# A minibinder for a Collimonas Hpt domain protein

The target is an Hpt domain protein from Collimonas.

Target sequence: MFLKHSYNDKSVFVDLCKLFLQVGGEQFARLKSAVQAGNVSATTQECHALKGTLLISGADAAVRLLDQIEIEFNRKKRVCTTEKIIELQNEIMLTLDEVRDFLVELESLELQY

Starting binder: NSEEKEKKFLKALEEFSEKYGPADEEENRLYEEGGSEEEFEKVREKEPEAEEEHLEEIEEIINQ

All structures and effects described here are computed predictions, and none has been tested by experiment.

## The hydrophobic patch and the polar rim

The first variant changes the binder's phenylalanine 9 to valine and histidine 54 to glutamine, and seems to hurt predicted binding badly. In the starting design, Phe9 on the first helix nestles among target Phe2, Leu16, Leu19, Phe20 and Ile56, while His54 on the second hydrogen-bonds to the backbone of target Gly52. The variant has no reliable placement. Valine may be too small for this hydrophobic patch, although either change could be responsible.

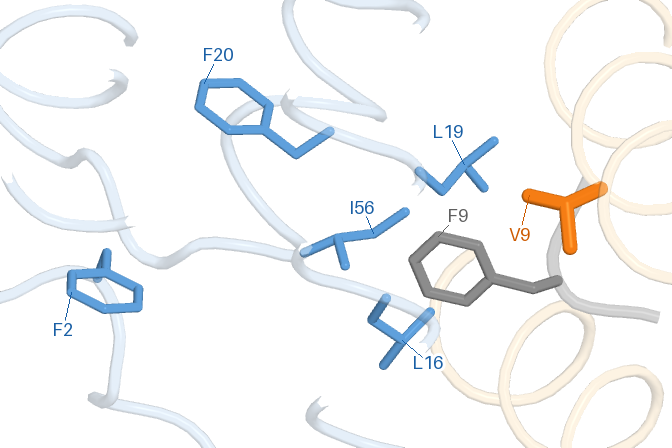
Phenylalanine 9 to valine near target Phe2, Leu16, Leu19, Phe20 and Ile56, with the old side chain gray, the new one orange and target residues blue. In every panel, a dashed line is a polar contact in that particular model; only those that persist from model to model count as bonds in the text.

Changing glutamate 6 to glutamine, glutamate 27 to aspartate and tyrosine 31 to histidine, the model says, greatly strengthens the interface. Gln6 still touches target Leu19 but no longer holds a negative charge beside target Asp15. Where Glu27 lay near the like-charged target Glu70, the shorter Asp27 forms a salt bridge with target Arg75. His31 keeps the tyrosine's contact with Arg75 but leaves target Asn74. Better charge matching is a plausible cause, though no change is isolated. This variant becomes the working design.

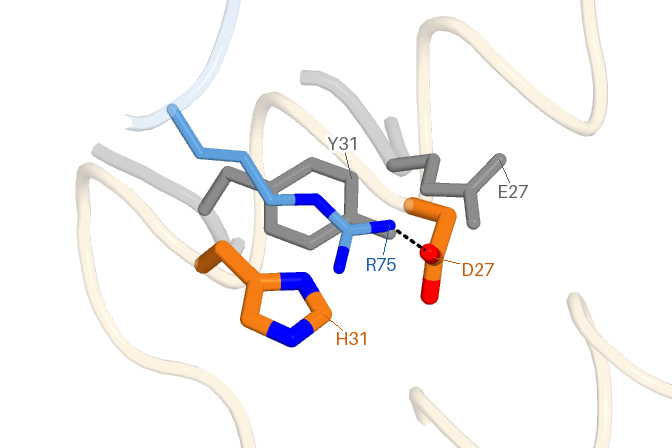
Tyrosine 31 to histidine and glutamate 27 to aspartate near target Arg75, with the old binder laid onto the new pose.

## Around target Lys51 and Arg75

Swapped into the working design, tyrosine 20 to aspartate, glutamate 47 to lysine and proline 48 to leucine impair predicted binding. Tyr20 lies against target His48 and Lys51 and hydrogen-bonds to the lysine. Asp20 offers a hydrogen bond to His48 and a salt bridge to Lys51, but these may not replace a broad aromatic surface. Lys47 also brings positive charge near Lys51, while Leu48 makes no lasting contact.

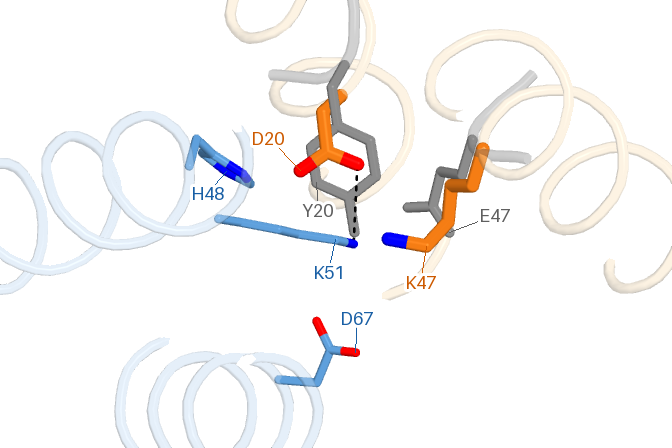
Tyrosine 20 to aspartate and glutamate 47 to lysine, with target His48, Lys51 and Asp67.

The binder bearing histidine 31 to glutamine and leucine 55 to tyrosine is predicted to stick far worse than the working design. Gln31 keeps contact with target Arg75 and adds Asn74. On the second helix, binder Leu55 touches target Met1 and the target's own Leu55, whereas tyrosine retains only Met1. The lost leucine pairing may matter, but the changes cannot be separated.

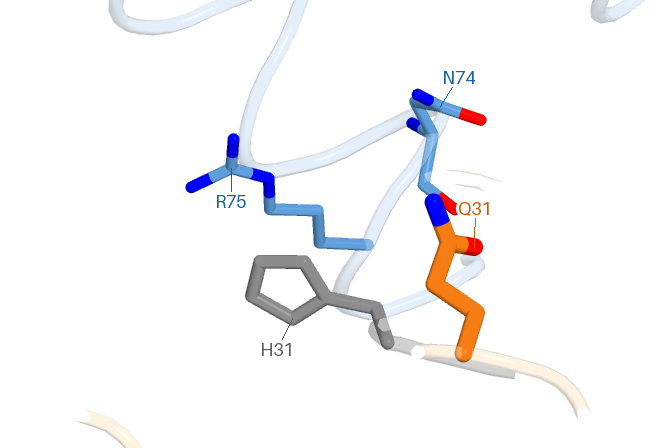
Histidine 31 to glutamine near target Asn74 and Arg75, with the old binder laid onto the new pose.

The variant with tyrosine 20 to asparagine and leucine 55 to methionine probably binds much less strongly, and the model cannot settle on a position for it. Asparagine lacks the ring that rests on target His48 and Lys51, and methionine puts a more flexible chain in place of the leucine against target Met1 and Leu55. Either could loosen the fit.

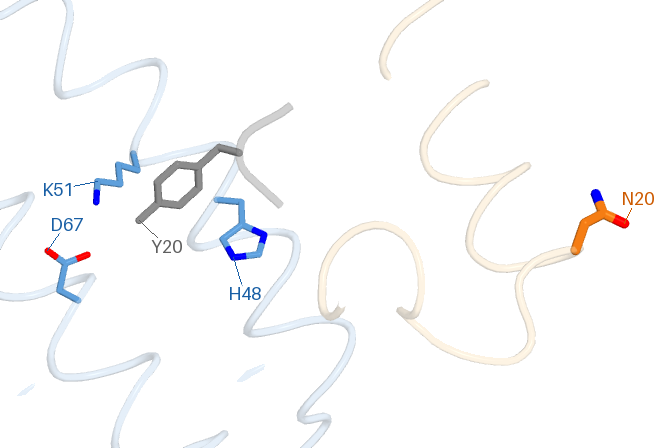
Tyrosine 20 to asparagine near target His48, Lys51 and Asp67, with the variant laid onto the earlier pose.

Changing glutamine 6 to glutamate, histidine 31 to tyrosine and glutamate 59 to aspartate seems to hurt predicted binding. Glu6 restores the like-charge encounter with target Asp15, and Tyr31 leaves target Arg75 for Val40 and Lys77. Asp59 gains a hydrogen bond to target His5, which glutamate only grazes, but binder Tyr20 loses its bond to target Lys51. The result fits a preference for Gln6 and His31 without proving either.

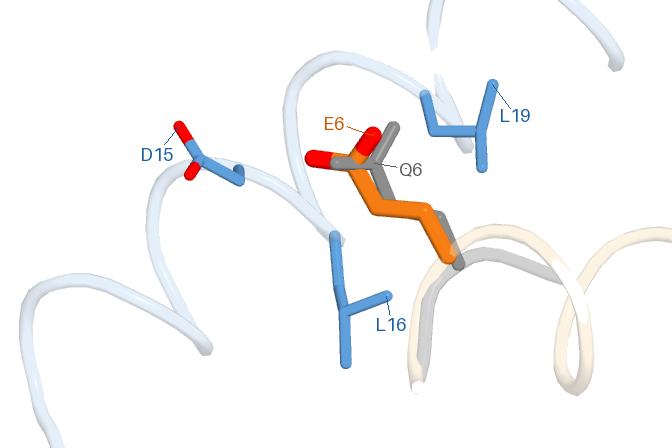
Glutamine 6 to glutamate beside target Asp15, Leu16 and Leu19.

## The helix faces against target Gly52 and Leu19

With leucine 13 to isoleucine and tyrosine 20 to lysine, the model reports a much weaker interface. Leu13 touches target Thr53, and Ile13 adds Ala49, Gly52 and Ile56. Lys20 forms a salt bridge with target Glu70 but puts a like charge beside Lys51, where tyrosine made a hydrogen bond. The binder shifts, and its Phe9 loses target Phe2 and Phe20. New local contacts seem not to pay for disturbing the hydrophobic patch.

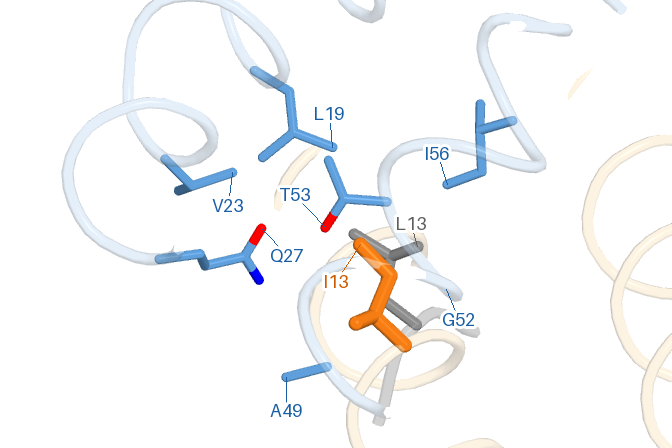
Leucine 13 to isoleucine among target Leu19, Val23, Gln27, Ala49, Gly52, Thr53 and Ile56.

Introduced together, phenylalanine 9 to methionine, asparagine 28 to glutamate and glutamate 59 to valine severely impair predicted binding. No dependable pose emerges. Methionine is hydrophobic but, like valine, lacks the flat ring that may suit the patch around target Leu16 and Phe20. The variant also gives up Asn28, which touches target Asn74 and hydrogen-bonds to Arg75. Glu59 has little contact to lose.

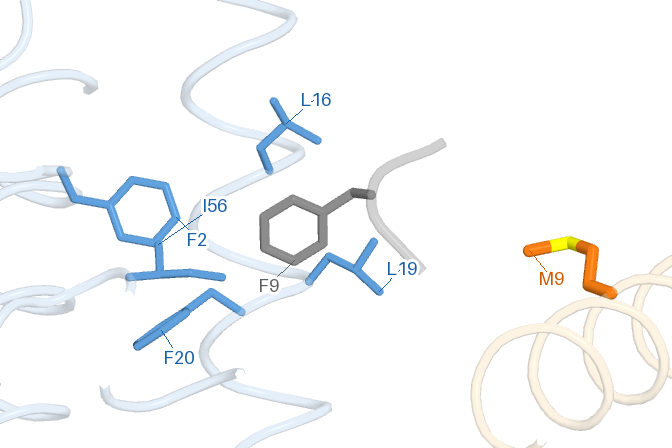
Phenylalanine 9 to methionine near target Phe2, Leu16, Leu19, Phe20 and Ile56, with the variant laid onto the earlier pose.

The binder bearing phenylalanine 16 to glutamine and glutamate 59 to threonine is expected to stick worse than the working design. Phe16 covers target Lys51, Gly52 and Leu55, while Gln16 merely brushes Gly52. Glycine has no side chain, so it leaves a flat spot that a ring can plausibly cover well. Binder Tyr20 also loses its hold on Lys51, and a new hydrogen bond from Thr59 to target His5 does not appear to compensate.

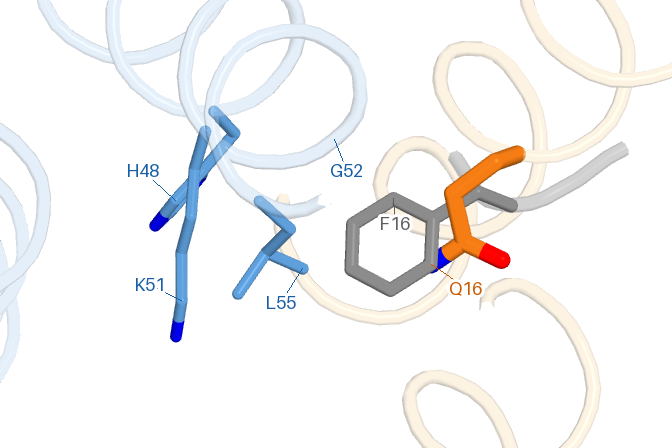
Phenylalanine 16 to glutamine, with target His48, Lys51, Gly52 and Leu55.

The variant with lysine 5 to tyrosine, glycine 21 to tyrosine and leucine 55 to arginine probably binds far less strongly. Tyr5 adds target Asp15 to the lysine's contact with Val12, and Tyr21 only skims target Gln45, much as glycine skimmed His48. Arg55 loses target Met1 and scarcely reaches target Leu55, a nonpolar site that offers little to a charge. The binder moves, drawing its Phe9 away from target Phe2, Phe20 and Ile56.

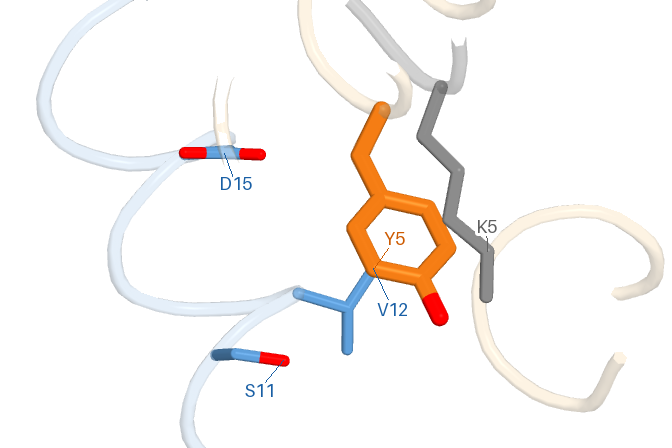
Lysine 5 to tyrosine beside target Ser11, Val12 and Asp15.

## The rim at target Arg75 and the surface at His48

Changing glutamine 6 to arginine, histidine 31 to arginine and glutamate 32 to glutamine seems to hurt binding in the model. Arg6 touches target Leu19 just as glutamine does. Arg31 leaves target Arg75, perhaps repelled by it, for Lys77 and a hydrogen bond to the Asn74 backbone. Gln32 gives up the glutamate's salt bridge with Lys77. Farther along the helix, binder Phe16 and Tyr20 lose contacts with target Lys51, which may contribute.

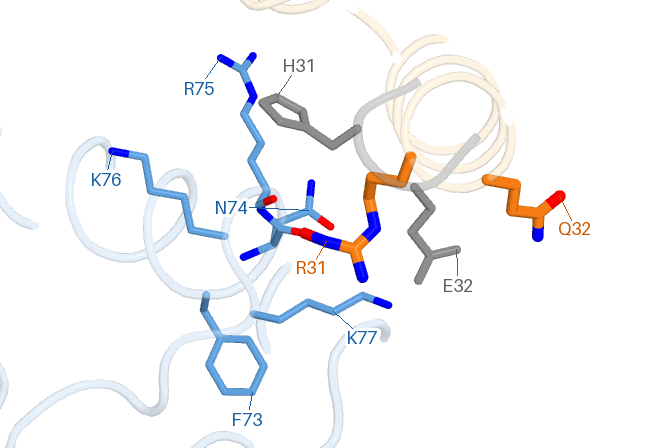
Histidine 31 to arginine and glutamate 32 to glutamine near target Phe73, Asn74, Arg75, Lys76 and Lys77, with the old binder laid onto the new pose.

For phenylalanine 16 to leucine, glycine 21 to glutamine and histidine 31 to threonine, the model gives a far weaker interface. The variant finds no convincing position. It lacks both the ring over target Gly52 and the ring against target Arg75, and it adds bulk where glycine grazed target His48. Together with the Gln16 result, this suggests that position 16 needs a broad side chain, though the other changes cloud the inference.

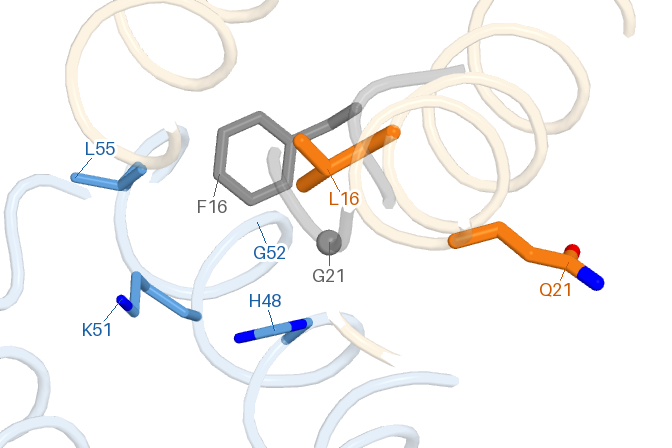
Phenylalanine 16 to leucine and glycine 21 to glutamine, with target His48, Lys51, Gly52 and Leu55.

Placed in the working design, glutamate 32 to leucine and glutamate 47 to lysine boost predicted binding. Leu32 trades the salt bridge with target Lys77 for contact with Arg75, whose long side chain offers some nonpolar surface. Binder Asn28 gains a hydrogen bond to target Glu70. Glu47 had no lasting contact and Lys47 sits near the like-charged Arg75, so the contacts explain no benefit there. Both changes are carried forward into the new working design.

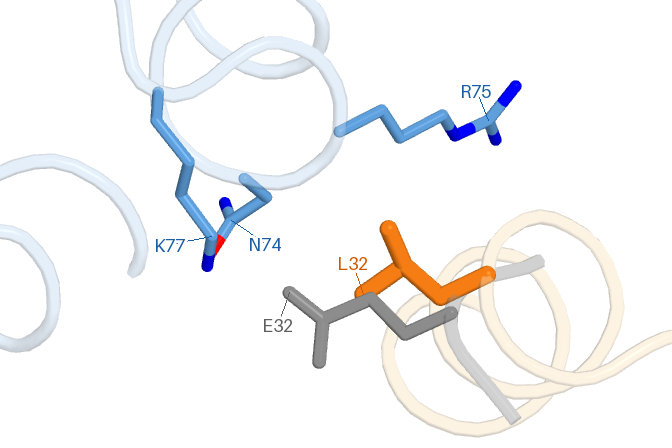
Glutamate 32 to leucine near target Asn74, Arg75 and Lys77.

The binder bearing tyrosine 20 to aspartate and glutamate 59 to aspartate is predicted to stick far worse than this working design. It cannot be placed with confidence. Glu59 now hydrogen-bonds to target His5, a bond aspartate made in an earlier variant, so removing the tyrosine from target His48 and Lys51 is the likelier cause.

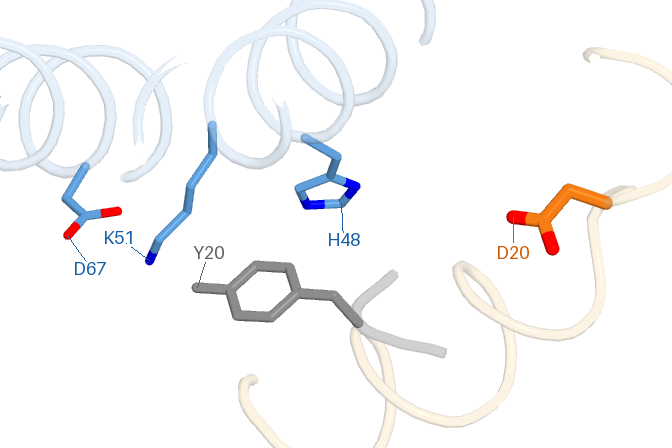
Tyrosine 20 to aspartate near target His48, Lys51 and Asp67, with the variant laid onto the earlier pose.

The variant combining tyrosine 20 to aspartate, lysine 46 to glutamate and glutamate 59 to aspartate probably binds much less strongly. Its placement is again uncertain. Lys46 has no persistent target contact, and reversing its charge does not make up for the changes facing target His48, Lys51 and His5.

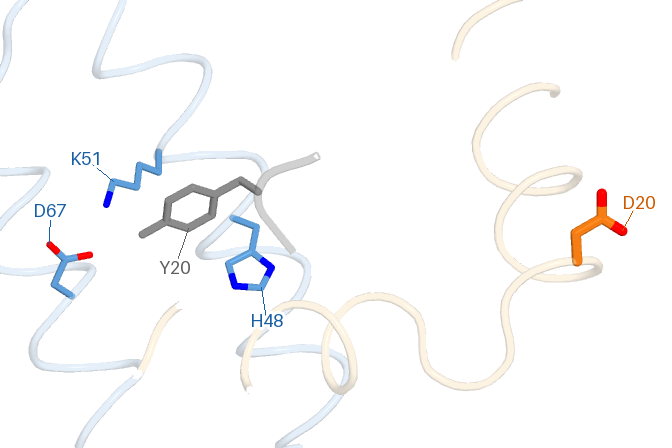
Tyrosine 20 to aspartate in this variant, laid onto the earlier pose beside target His48, Lys51 and Asp67.

Changing tyrosine 20 to aspartate and aspartate 24 to serine seems to hurt predicted binding greatly. No credible pose results. Asp24 rests against target His48 and hydrogen-bonds to it, despite lying near the like-charged Glu70. Serine would remove that repulsion, but the variant replaces both of the binder's main partners for His48.

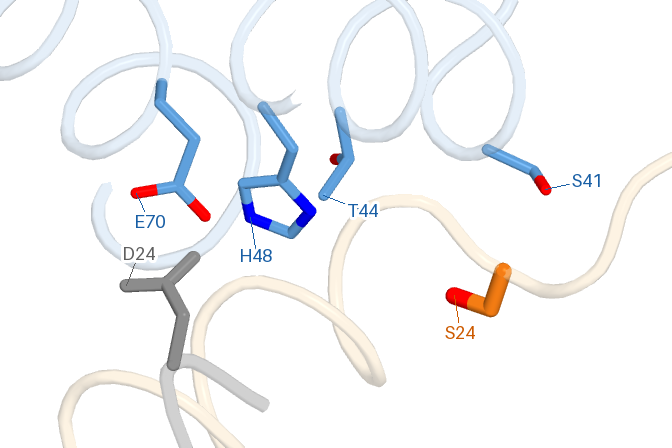
Aspartate 24 to serine near target Ser41, Thr44, His48 and Glu70, with the variant laid onto the earlier pose.

With lysine 7 to alanine, tyrosine 20 to aspartate and aspartate 24 to serine, the model indicates a far weaker interface. Position 7 has no steady contact before or after. Asp20 hydrogen-bonds to target His48 and forms a salt bridge with Lys51, but Ser24 loses the aspartate's hold on His48. Binder Asp27 and Asn28 also lose their bonds to target Arg75 and Glu70, respectively. Attractive charge pairing at position 20 again seems insufficient.

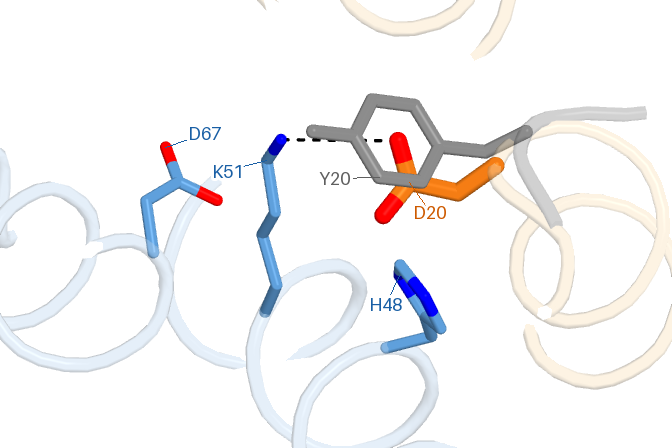
Tyrosine 20 to aspartate, with target His48, Lys51 and Asp67.

## The interface as a whole

The best design carries Gln6, Asp27, His31, Leu32 and Lys47. It has a confidently modelled interface and is predicted to bind far better than the starting design.

Final binder: NSEEKQKKFLKALEEFSEKYGPADEEDNRLHLEGGSEEEFEKVREKKPEAEEEHLEEIEEIINQ

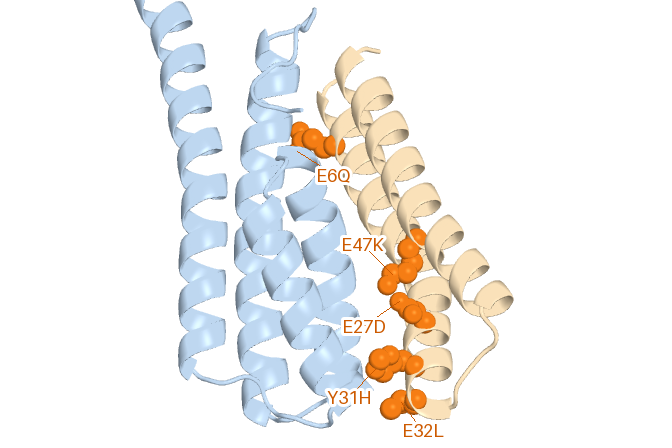
The final complex, with the target pale blue, the binder pale orange and side chains that differ from the start as orange spheres.

The predictions favor a row of aromatic residues on the binder's first helix: Phe9 in the target's hydrophobic patch, Phe16 over target Gly52, and Tyr20 against target His48 and Lys51, supported by Asp24. On the second helix, they favor keeping the nonpolar Leu55 against target Met1 and Leu55. Binder Ile58 and Ile62 extend that packing and His54 bonds to the target's Gly52 backbone, though their individual worth is untested.

At the edges, the predictions favor neutral Gln6 near target Asp15, and Asp27, Asn28, His31 and Leu32 around target Arg75, combining a salt bridge, hydrogen bonding and packing. Because the changes come in groups, each preference is an inference. The predictions argue against replacing the aromatic rings with smaller or more flexible side chains, putting bulky polar or charged groups at binder position 55, and pursuing a salt bridge at the expense of the central packing.